# Antibody Fv variants against a cyanobacterial DUF2288 protein

The starting design was an antibody Fv of 228 residues, modelled against a DUF2288 domain-containing protein from Cyanophyceae. It sat on the target in no well-defined orientation, so its contacts could not be assigned. All structures and binding outcomes here were computed, with no affinity measurements behind them.

Target sequence: MSNVRADLAEMVDVALWEWLSPHAARARVILVGANLDLVDVGVALTEDNTQLVQSWIEDGWLRHPTAEELTAWNANKEKEFTSLVVPPFVLVKIDPSSV

Starting design: VH: EVQLVESGGGLVQPGGSLRLSCAASGFTFSNNHMNWVRQAPGKGLEWVSWISLLGGIIYYADSVKGRFTISRDNAKNSLSLQMNSLRDEDTAVYYCARGRIKSIFGWIDVWGQGTTVTVSS VL: DIQMTQSPSSVSASVGDRVTITCRASQGDSTQLAWYQQKPGKAPKFLIYAASNLGSGVPSRFSGSGSGTDFTLTISSLQPEDFATYYCLQFRDFPWTFGGGTKVEIK

Modelled complex:
Amino acid sequence: MSNVRADLAEMVDVALWEWLSPHAARARVILVGANLDLVDVGVALTEDNTQLVQSWIEDGWLRHPTAEELTAWNANKEKEFTSLVVPPFVLVKIDPSSV
Amino acid sequence: EVQLVESGGGLVQPGGSLRLSCAASGFTFSNNHMNWVRQAPGKGLEWVSWISLLGGIIYYADSVKGRFTISRDNAKNSLSLQMNSLRDEDTAVYYCARGRIKSIFGWIDVWGQGTTVTVSS
Amino acid sequence: DIQMTQSPSSVSASVGDRVTITCRASQGDSTQLAWYQQKPGKAPKFLIYAASNLGSGVPSRFSGSGSGTDFTLTISSLQPEDFATYYCLQFRDFPWTFGGGTKVEIK
Repeated sequence: MSNVRADLAEMVDVALWEWLSPHAARARVILVGANLDLVDVGVALTEDNTQLVQSWIEDGWLRHPTAEELTAWNANKEKEFTSLVVPPFVLVKIDPSSV
Repeated sequence: EVQLVESGGGLVQPGGSLRLSCAASGFTFSNNHMNWVRQAPGKGLEWVSWISLLGGIIYYADSVKGRFTISRDNAKNSLSLQMNSLRDEDTAVYYCARGRIKSIFGWIDVWGQGTTVTVSS
Repeated sequence: DIQMTQSPSSVSASVGDRVTITCRASQGDSTQLAWYQQKPGKAPKFLIYAASNLGSGVPSRFSGSGSGTDFTLTISSLQPEDFATYYCLQFRDFPWTFGGGTKVEIK
């Protein structure tokens, strides 16, 4: 209902890679591009807006971590991410300046 | 002091309906996700439902989907569970339960005393 | 869905004994597990969050450990007030699931 965006905004939080890695192992972590708002993606997923989500995937704004990223992050499990859980997925933004 | 007090339990026939309520006090209710958890006689705990701070996002156990509706009224500090199409297996003590902090990763930290629902012909 | 297998289902013990209770998750590599104590006729009481962190006011004889799929709750020296049923809860994935419980009884 009208509260979906507000609820999702309140659930944005910082998560350590240690907490995220089990979800990544199950392909549940989605990286959100710098130009997309986590909450906008969360709303689209919650409302099952398949066309919008598909367009973001095709444009490269939503993707899974690469093997290289997973290796780097598994070596630094205290790395912090801005995250939003939208079960079964966890949406993650990374700082553009970080690896 | 933090309190959760459930009410509305009782005896109902299969196929019937019942509405449970939970009154919250001693904390800022709108800052906590809320849960219902139940326990059948002589059995273990079963998570039933979870509701977000403003009620925009809701999850249910598969066993109750389509029959139960969780809701909250933050102005009245209340949580509700509307139970329809009740079955014998819904017989249980129902607990109102507070999620710790705003995060979906918050565990249950405060429980009410429970209210008993008996579904019997 | 994550199933939680809790063992043993019951244990008989004396005051002063060390008691160990285990929970195994069907899948996952997570510390999002909590432990609860429940006495007959009472609501559950929170003990431990994130596998190993004691709740406020919980006696230091309680400890938790584990990660991934295998978790333990240990009571280092059982006291009379510790005779109760203990449950684990995974709160990583919906639907949240409890273990089946372990009843700690007087020997």

Binder residues carry H: for the heavy chain or L: for the light chain, and target residues have no prefix. Numbering is sequential along each chain. Each round compared a variant with its parent, the best design up to that point.

Round 1. H:G55H and H:G56R replaced two CDR-H2 glycines that had no assignable partners. Predicted affinity after these substitutions stood below that of the parent. The pose remained uncertain, but glycine allows turns that other residues strain to adopt, so the loop's shape may have suffered.

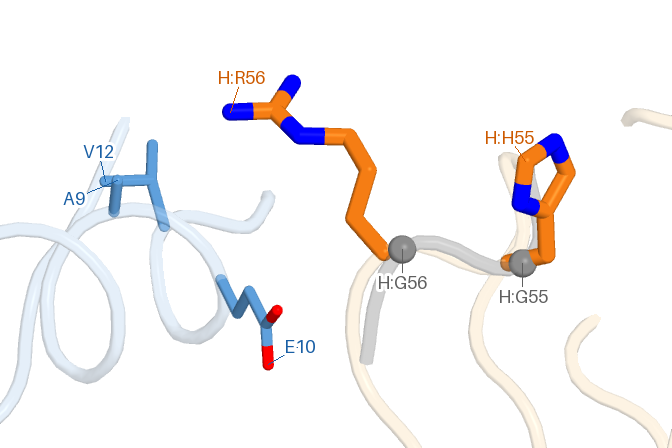
H:G55H and H:G56R near target Ala9, Glu10 and Val12, with the parent laid onto the new pose, old side chains gray, new ones orange and target residues blue. These views use one predicted model apiece and draw its polar contacts as dashes; a bond that most other predictions lack is treated as absent in the text.

Round 2. H:L53K added a charge to CDR-H2 and L:D29I removed one from CDR-L1, both at positions with unknown contacts. In this binder, the pair reduced predicted binding. No reliable interface emerged, and the two effects could not be separated.

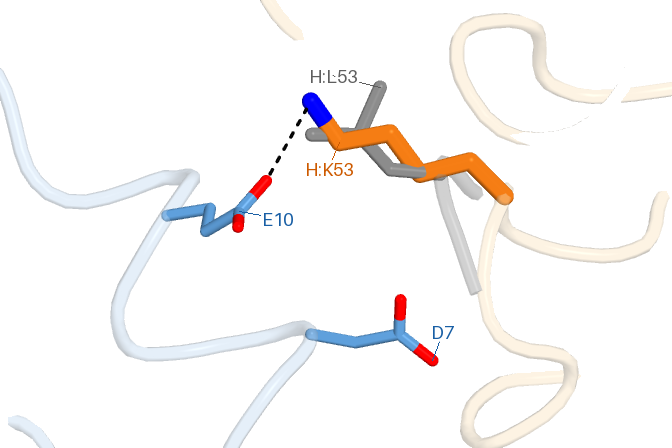
H:L53K beside target Asp7 and Glu10.

Round 3. H:H33W enlarged a ring in CDR-H1, while H:L54A trimmed one CDR-H2 side chain and H:G56Q added another. Set against the parent, the variant was a weaker predicted binder. With neither design firmly placed, contacts offered no explanation.

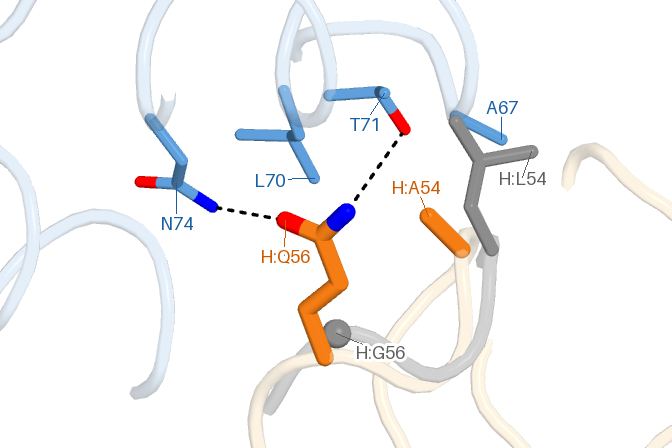
H:L54A and H:G56Q near target Ala67, Leu70, Thr71 and Asn74, with the parent superposed.

Round 4. L:D29L exchanged the CDR-L1 aspartate for a hydrophobic residue of similar shape. Its computed effect on binding was negative. The docking stayed ambiguous, leaving open whether the lost carboxylate or the added leucine mattered.

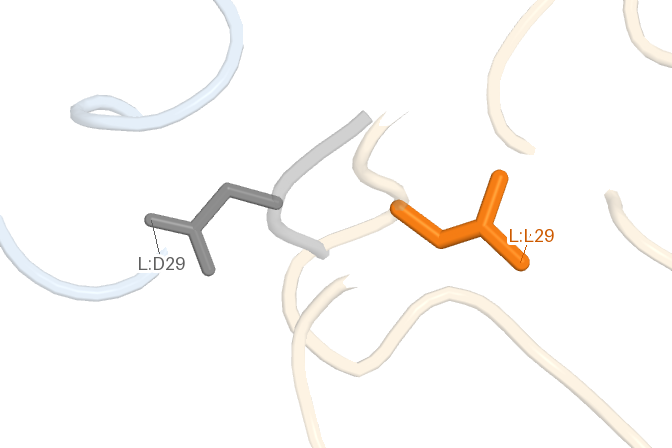
L:D29L with the parent superposed and no target residue close enough to draw.

Round 5. H:S52K replaced a small CDR-H2 hydroxyl side chain with a long cationic one, alongside L:D29L. Modelled affinity stood below the parent's. The pose was unresolved, and since L:D29L had lost on its own, the lysine could not be singled out.

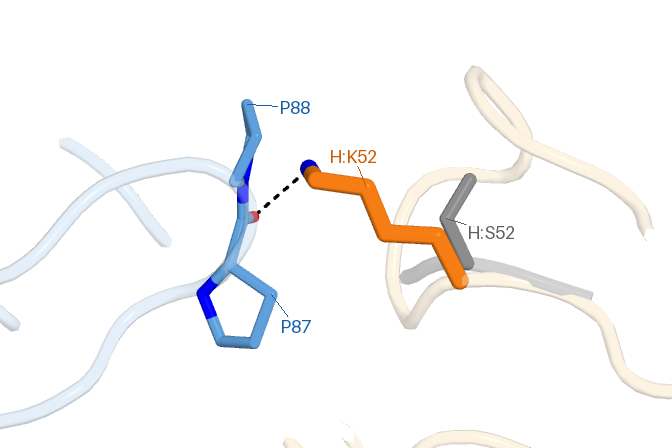
H:S52K near target Pro87 and Pro88, with the parent superposed.

Round 6. L:D93K reversed the charge of a CDR-L3 residue whose partners were undefined. In this binder, the reversal was predicted to reduce binding. An electrostatic cause was plausible, but no dependable contacts supported it.

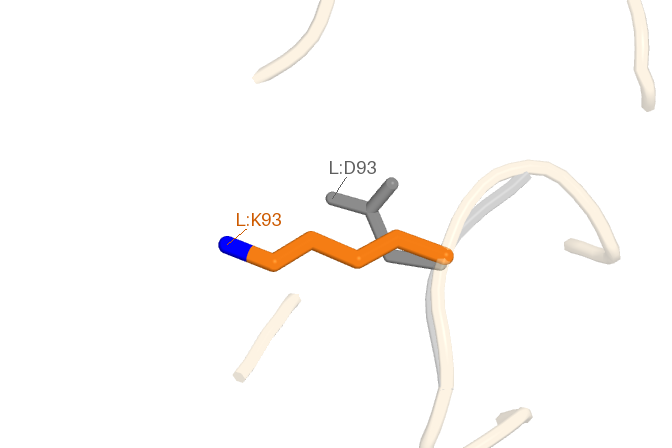
L:D93K with the parent superposed and no target residue within drawing distance.

Round 7. H:L53R and H:Y59M added a positive charge to CDR-H2 and removed an aromatic ring. The variant was a weaker binder than the parent in the prediction. Its placement was uncertain too. Both basic replacements of H:Leu53 had now lost, although neither had been tested alone.

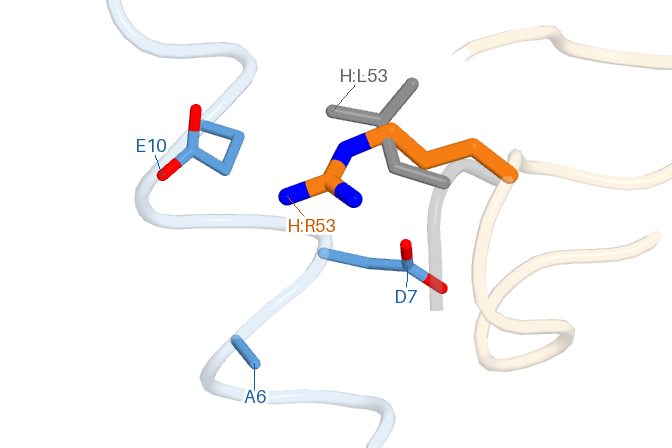
H:L53R beside target Ala6, Asp7 and Glu10.

Round 8. H:G56N and L:G28E replaced glycines in CDR-H2 and CDR-L1, and H:K102A removed a lysine from CDR-H3. Their combined effect on modelled binding was negative. No trustworthy pose was available to distinguish altered charge from lost flexibility.

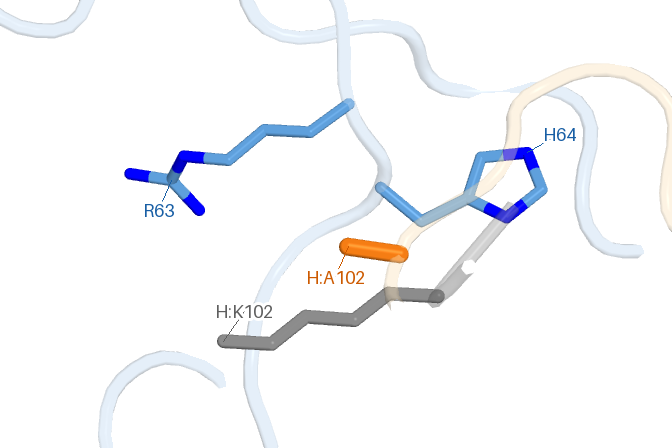
H:K102A near target Arg63 and His64, with the parent superposed.

Round 9. H:L54D put a carboxylate in place of a CDR-H2 leucine with no established contacts. Expected affinity fell below that of the parent. The interface stayed undefined, though a short, charged side chain may have offered too little packing surface.

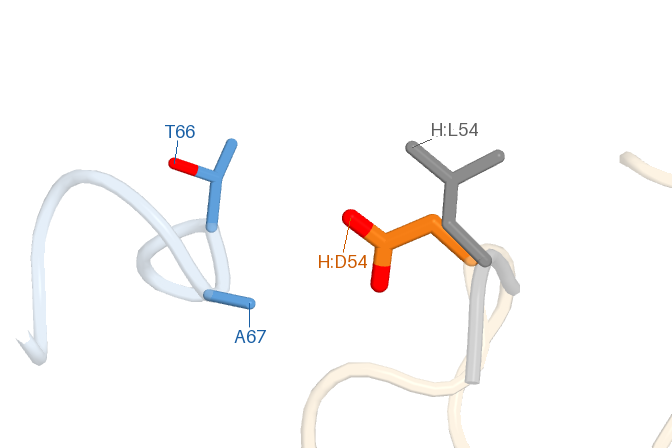
H:L54D near target Thr66 and Ala67, with the parent superposed.

Round 10. H:I57V shortened a branched CDR-H2 side chain by one carbon. In this binder, it reduced computed binding. Poorer hydrophobic packing was a possible cause, which the uncertain poses could not confirm.

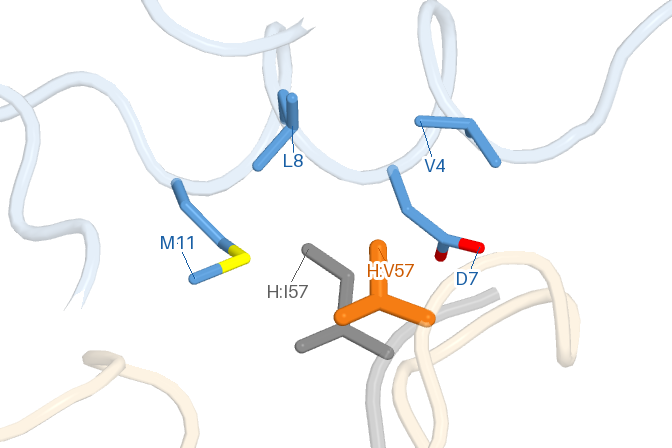
H:I57V beside target Val4, Asp7, Leu8 and Met11.

Round 11. H:G56N and L:G28E returned, this time with H:Lys102 intact. Against the parent, this variant was a weaker predicted binder. It had no settled orientation, but it showed that the two glycine substitutions were unfavorable together even without H:K102A.

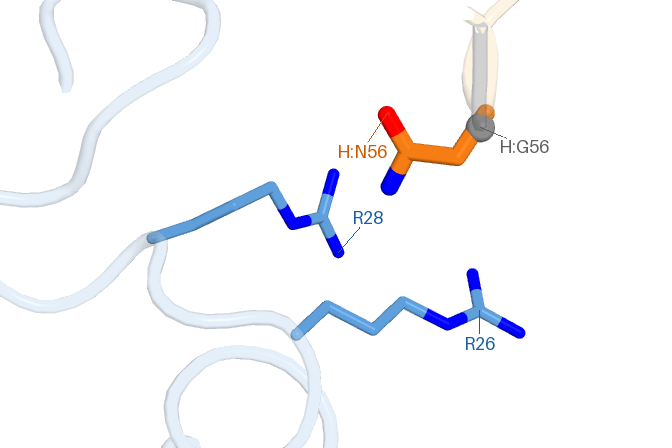
H:G56N near target Arg26 and Arg28, with the parent superposed.

Round 12. H:L54I moved a side-chain branch closer to the backbone, and L:R92Y replaced a CDR-L3 arginine with an aromatic residue. The predicted effect on binding was negative. Neither position had reliable contacts before or after, so the cause remained open.

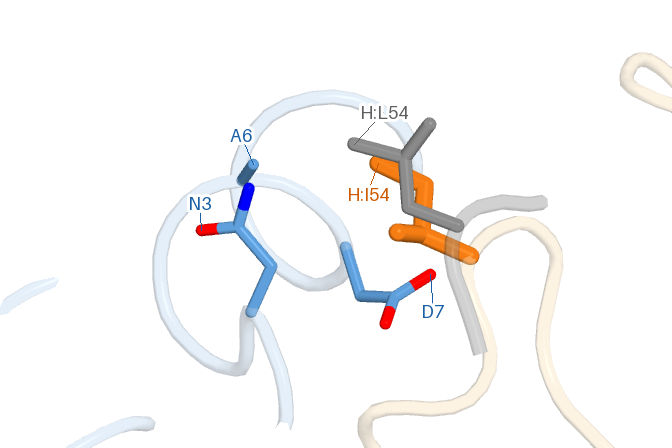
H:L54I beside target Asn3, Ala6 and Asp7.

Round 13. H:S52G and H:L53N removed a hydroxyl from CDR-H2 and made the next residue polar. Computed affinity stood below the parent's. A looser, less hydrophobic loop might have been responsible, but the model gave no firm interface to inspect.

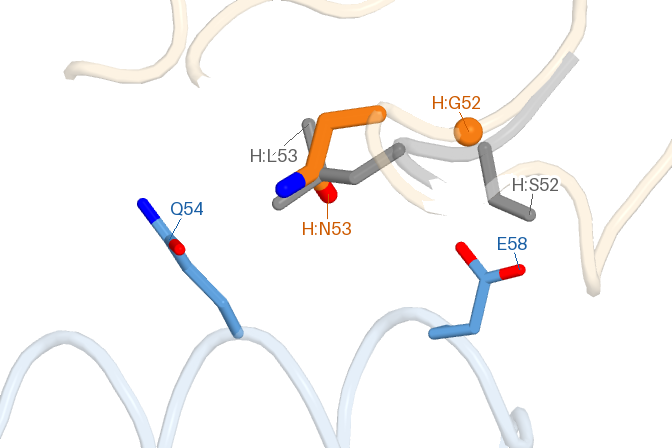
H:S52G and H:L53N near target Gln54 and Glu58, with the parent superposed.

Round 14. H:S52R, H:L54Y and H:Y59L redistributed bulk across CDR-H2 and added a positive charge. In this binder, the combination reduced predicted binding. Its pose was too uncertain to explain the loss, and the starting design remained the parent.

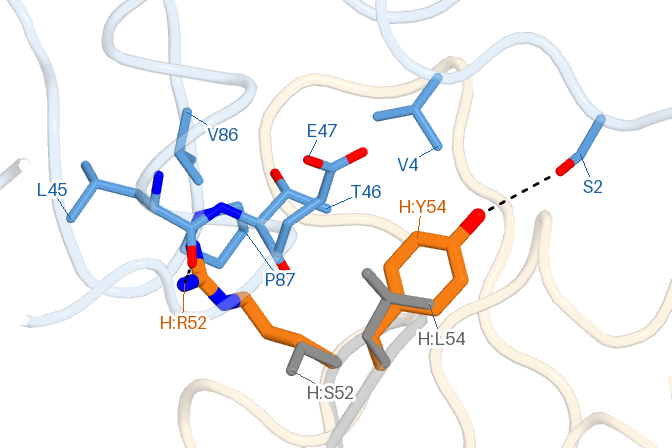
H:S52R and H:L54Y near target Ser2, Val4, Leu45, Thr46, Glu47, Val86 and Pro87, with the parent superposed.

Round 15. H:L54Y alone replaced the CDR-H2 leucine, whose partners were unknown. The variant was a stronger predicted binder than the parent and took its place. The Fv now had a defined pose, in which H:Tyr54 packed against Asn3, Ala6 and Asp7 while its backbone hydrogen-bonded to Asn3 and Asp7. The broad ring probably covered the target's N-terminal helix better than leucine or aspartate could, helping to seat the loop. The loss in round 14 therefore seemed to depend on one or both accompanying substitutions.

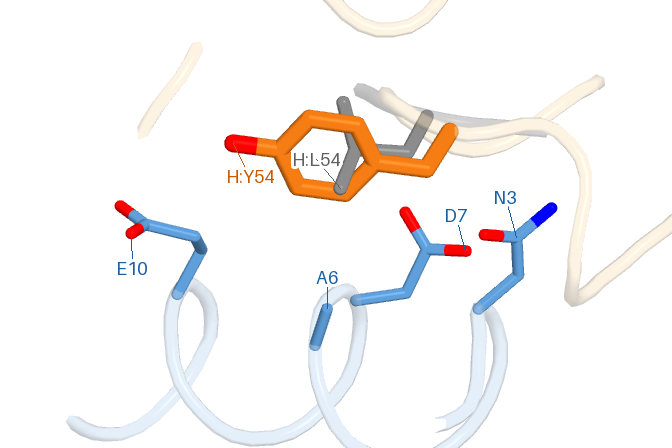
H:L54Y beside target Asn3, Ala6, Asp7 and Glu10.

Round 16. H:G106N replaced a CDR-H3 glycine that made no persistent target contact, and L:T31L replaced a CDR-L1 threonine that only grazed Trp19. The effect on predicted binding was strongly positive, and both were carried forward. Neither new residue held a steady contact, so direct interactions did not explain the gain. Elsewhere, H:Ile101 came to rest against Met11, and H:Ser103 gained hydrogen bonds from its own backbone to Asp13 and to the backbone of Val14, while H:Phe105 lost its packing with Val85. This suggested that CDR-H3 had resettled along the target strand, although neither substitution could be credited individually.

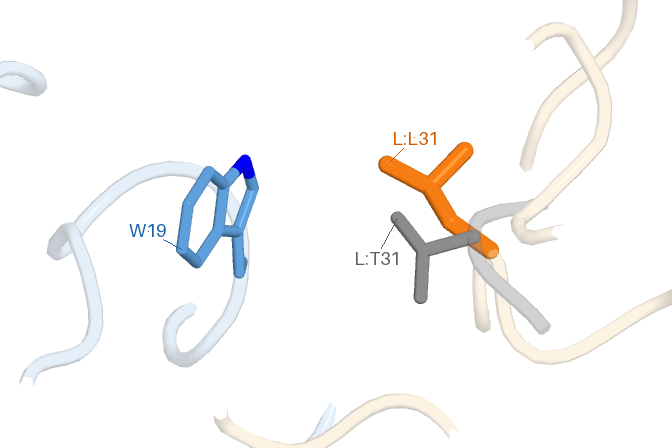
L:T31L beside target Trp19.

Round 17. H:I104P, L:D29I and L:R92D changed three loops at once. In the parent, H:Ile104 lay against Trp19 and Val85, L:Asp29 touched Pro22, and L:Arg92 sat near the like charges of target Arg26 and Arg28. Predicted affinity stood above that of the parent, and all three were kept. H:Pro104 nestled against Trp19, Leu20 and His23, L:Ile29 just brushed Arg26, and L:Asp92 formed a salt bridge with Arg26. New packing also joined H:Tyr54 to Glu10, H:Ile57 to Val4 and H:Ile101 to Val85. In exchange, H:Ser103 lost its Val14 hydrogen bond and Trp19 contact, and L:Asp93 lost a salt bridge to Arg28. Turning repulsion into attraction plausibly helped, as might a rigid proline against the helix, but the contributions were not isolated.

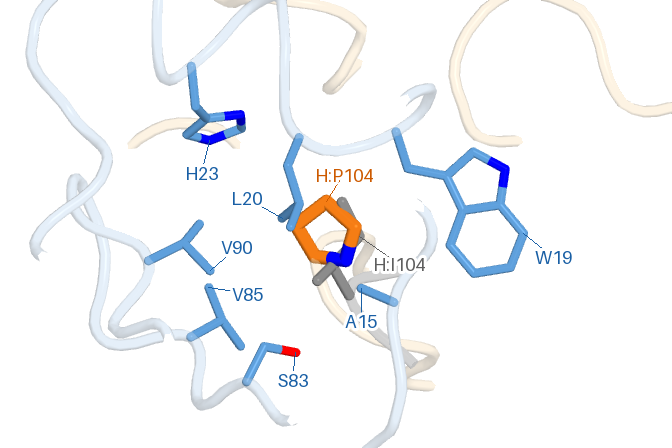
H:I104P among target Ala15, Trp19, Leu20, His23, Ser83, Val85 and Val90.

Round 18. H:S103I replaced a CDR-H3 serine that hydrogen-bonded to Ser83, lay against Asp13 and bonded to that aspartate through its backbone. In this binder, the substitution sharply reduced predicted binding, and the parent was retained. H:Ile103 packed against Asp13, Ala15, Ser83 and Val85 but made neither hydrogen bond. H:Lys102 also lost its packing and salt bridge with Asp13, and H:Ile101 parted from Val85. The bulky side chain probably disturbed a close polar fit, at a cost that hydrophobic contact could not repay.

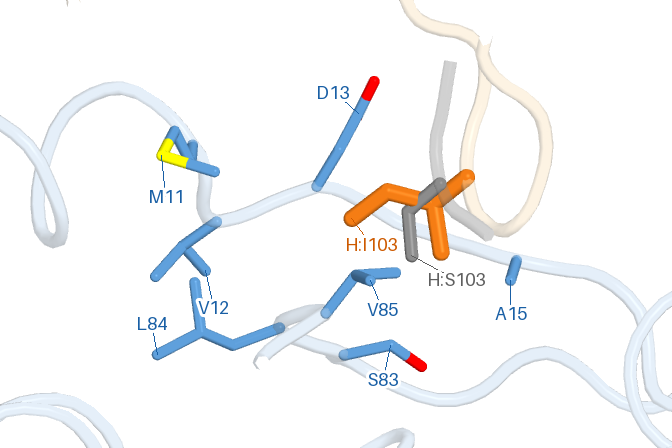
H:S103I among target Met11, Val12, Asp13, Ala15, Ser83, Leu84 and Val85.

The best design in the series was the round 17 variant, carrying H:L54Y, H:I104P, H:G106N, L:D29I, L:T31L and L:R92D. It was predicted to bind far better than the start, with a confidently modelled interface.

Final design: VH: EVQLVESGGGLVQPGGSLRLSCAASGFTFSNNHMNWVRQAPGKGLEWVSWISLYGGIIYYADSVKGRFTISRDNAKNSLSLQMNSLRDEDTAVYYCARGRIKSPFNWIDVWGQGTTVTVSS VL: DIQMTQSPSSVSASVGDRVTITCRASQGISLQLAWYQQKPGKAPKFLIYAASNLGSGVPSRFSGSGSGTDFTLTISSLQPEDFATYYCLQFDDFPWTFGGGTKVEIK

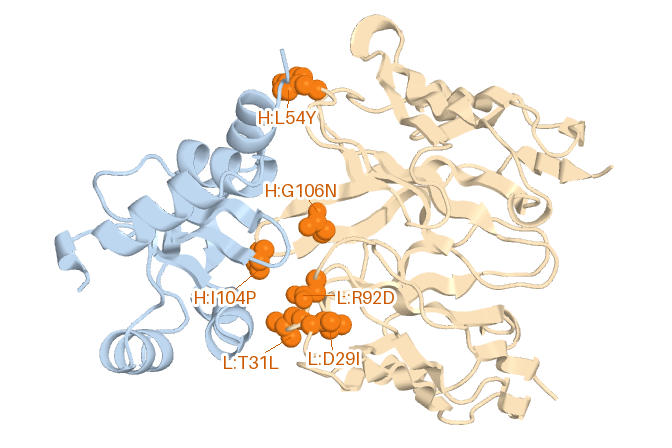
The final complex, with the target pale blue, the binder pale orange and side chains that differ from the start as orange spheres.

At the target's N-terminal helix, the predictions favored a CDR-H2 gathered around Asp7, which received hydrogen bonds from H:Ser52 and the backbones of H:Leu53, H:Tyr54 and H:Gly56. The aromatic H:Tyr54 was the only gain isolated by a single substitution. Nearby, H:Ile57 supplied hydrophobic bulk against Val4, Leu8 and Thr46, and H:His33 covered Met11.

Along the strands, they favored a positive H:Lys102 opposite Asp13 and a small, hydrogen-bonding H:Ser103 between Asp13 and Ser83. Nonpolar residues flanked this pair, with H:Ile101 on Val85 and both H:Pro104 and H:Phe105 on Trp19. The preferred light chain met Arg26 with an acidic L:Asp92 and hydrogen bonds from L:Ser30 and the L:Gly28 backbone. L:Leu31 and L:Gln32 lay against Pro22 and His23, and L:Asp93 and L:Phe94 against Pro88 and Pro87.

The clearest thing to avoid, by these predictions, was hydrophobic bulk in place of H:Ser103. More tentatively, they argued against an acid at H:54, shortening H:Ile57, replacing the CDR-H2 glycines, or placing positive charge in CDR-L3 near the target's arginines, since those comparisons involved uncertain poses or several substitutions at once.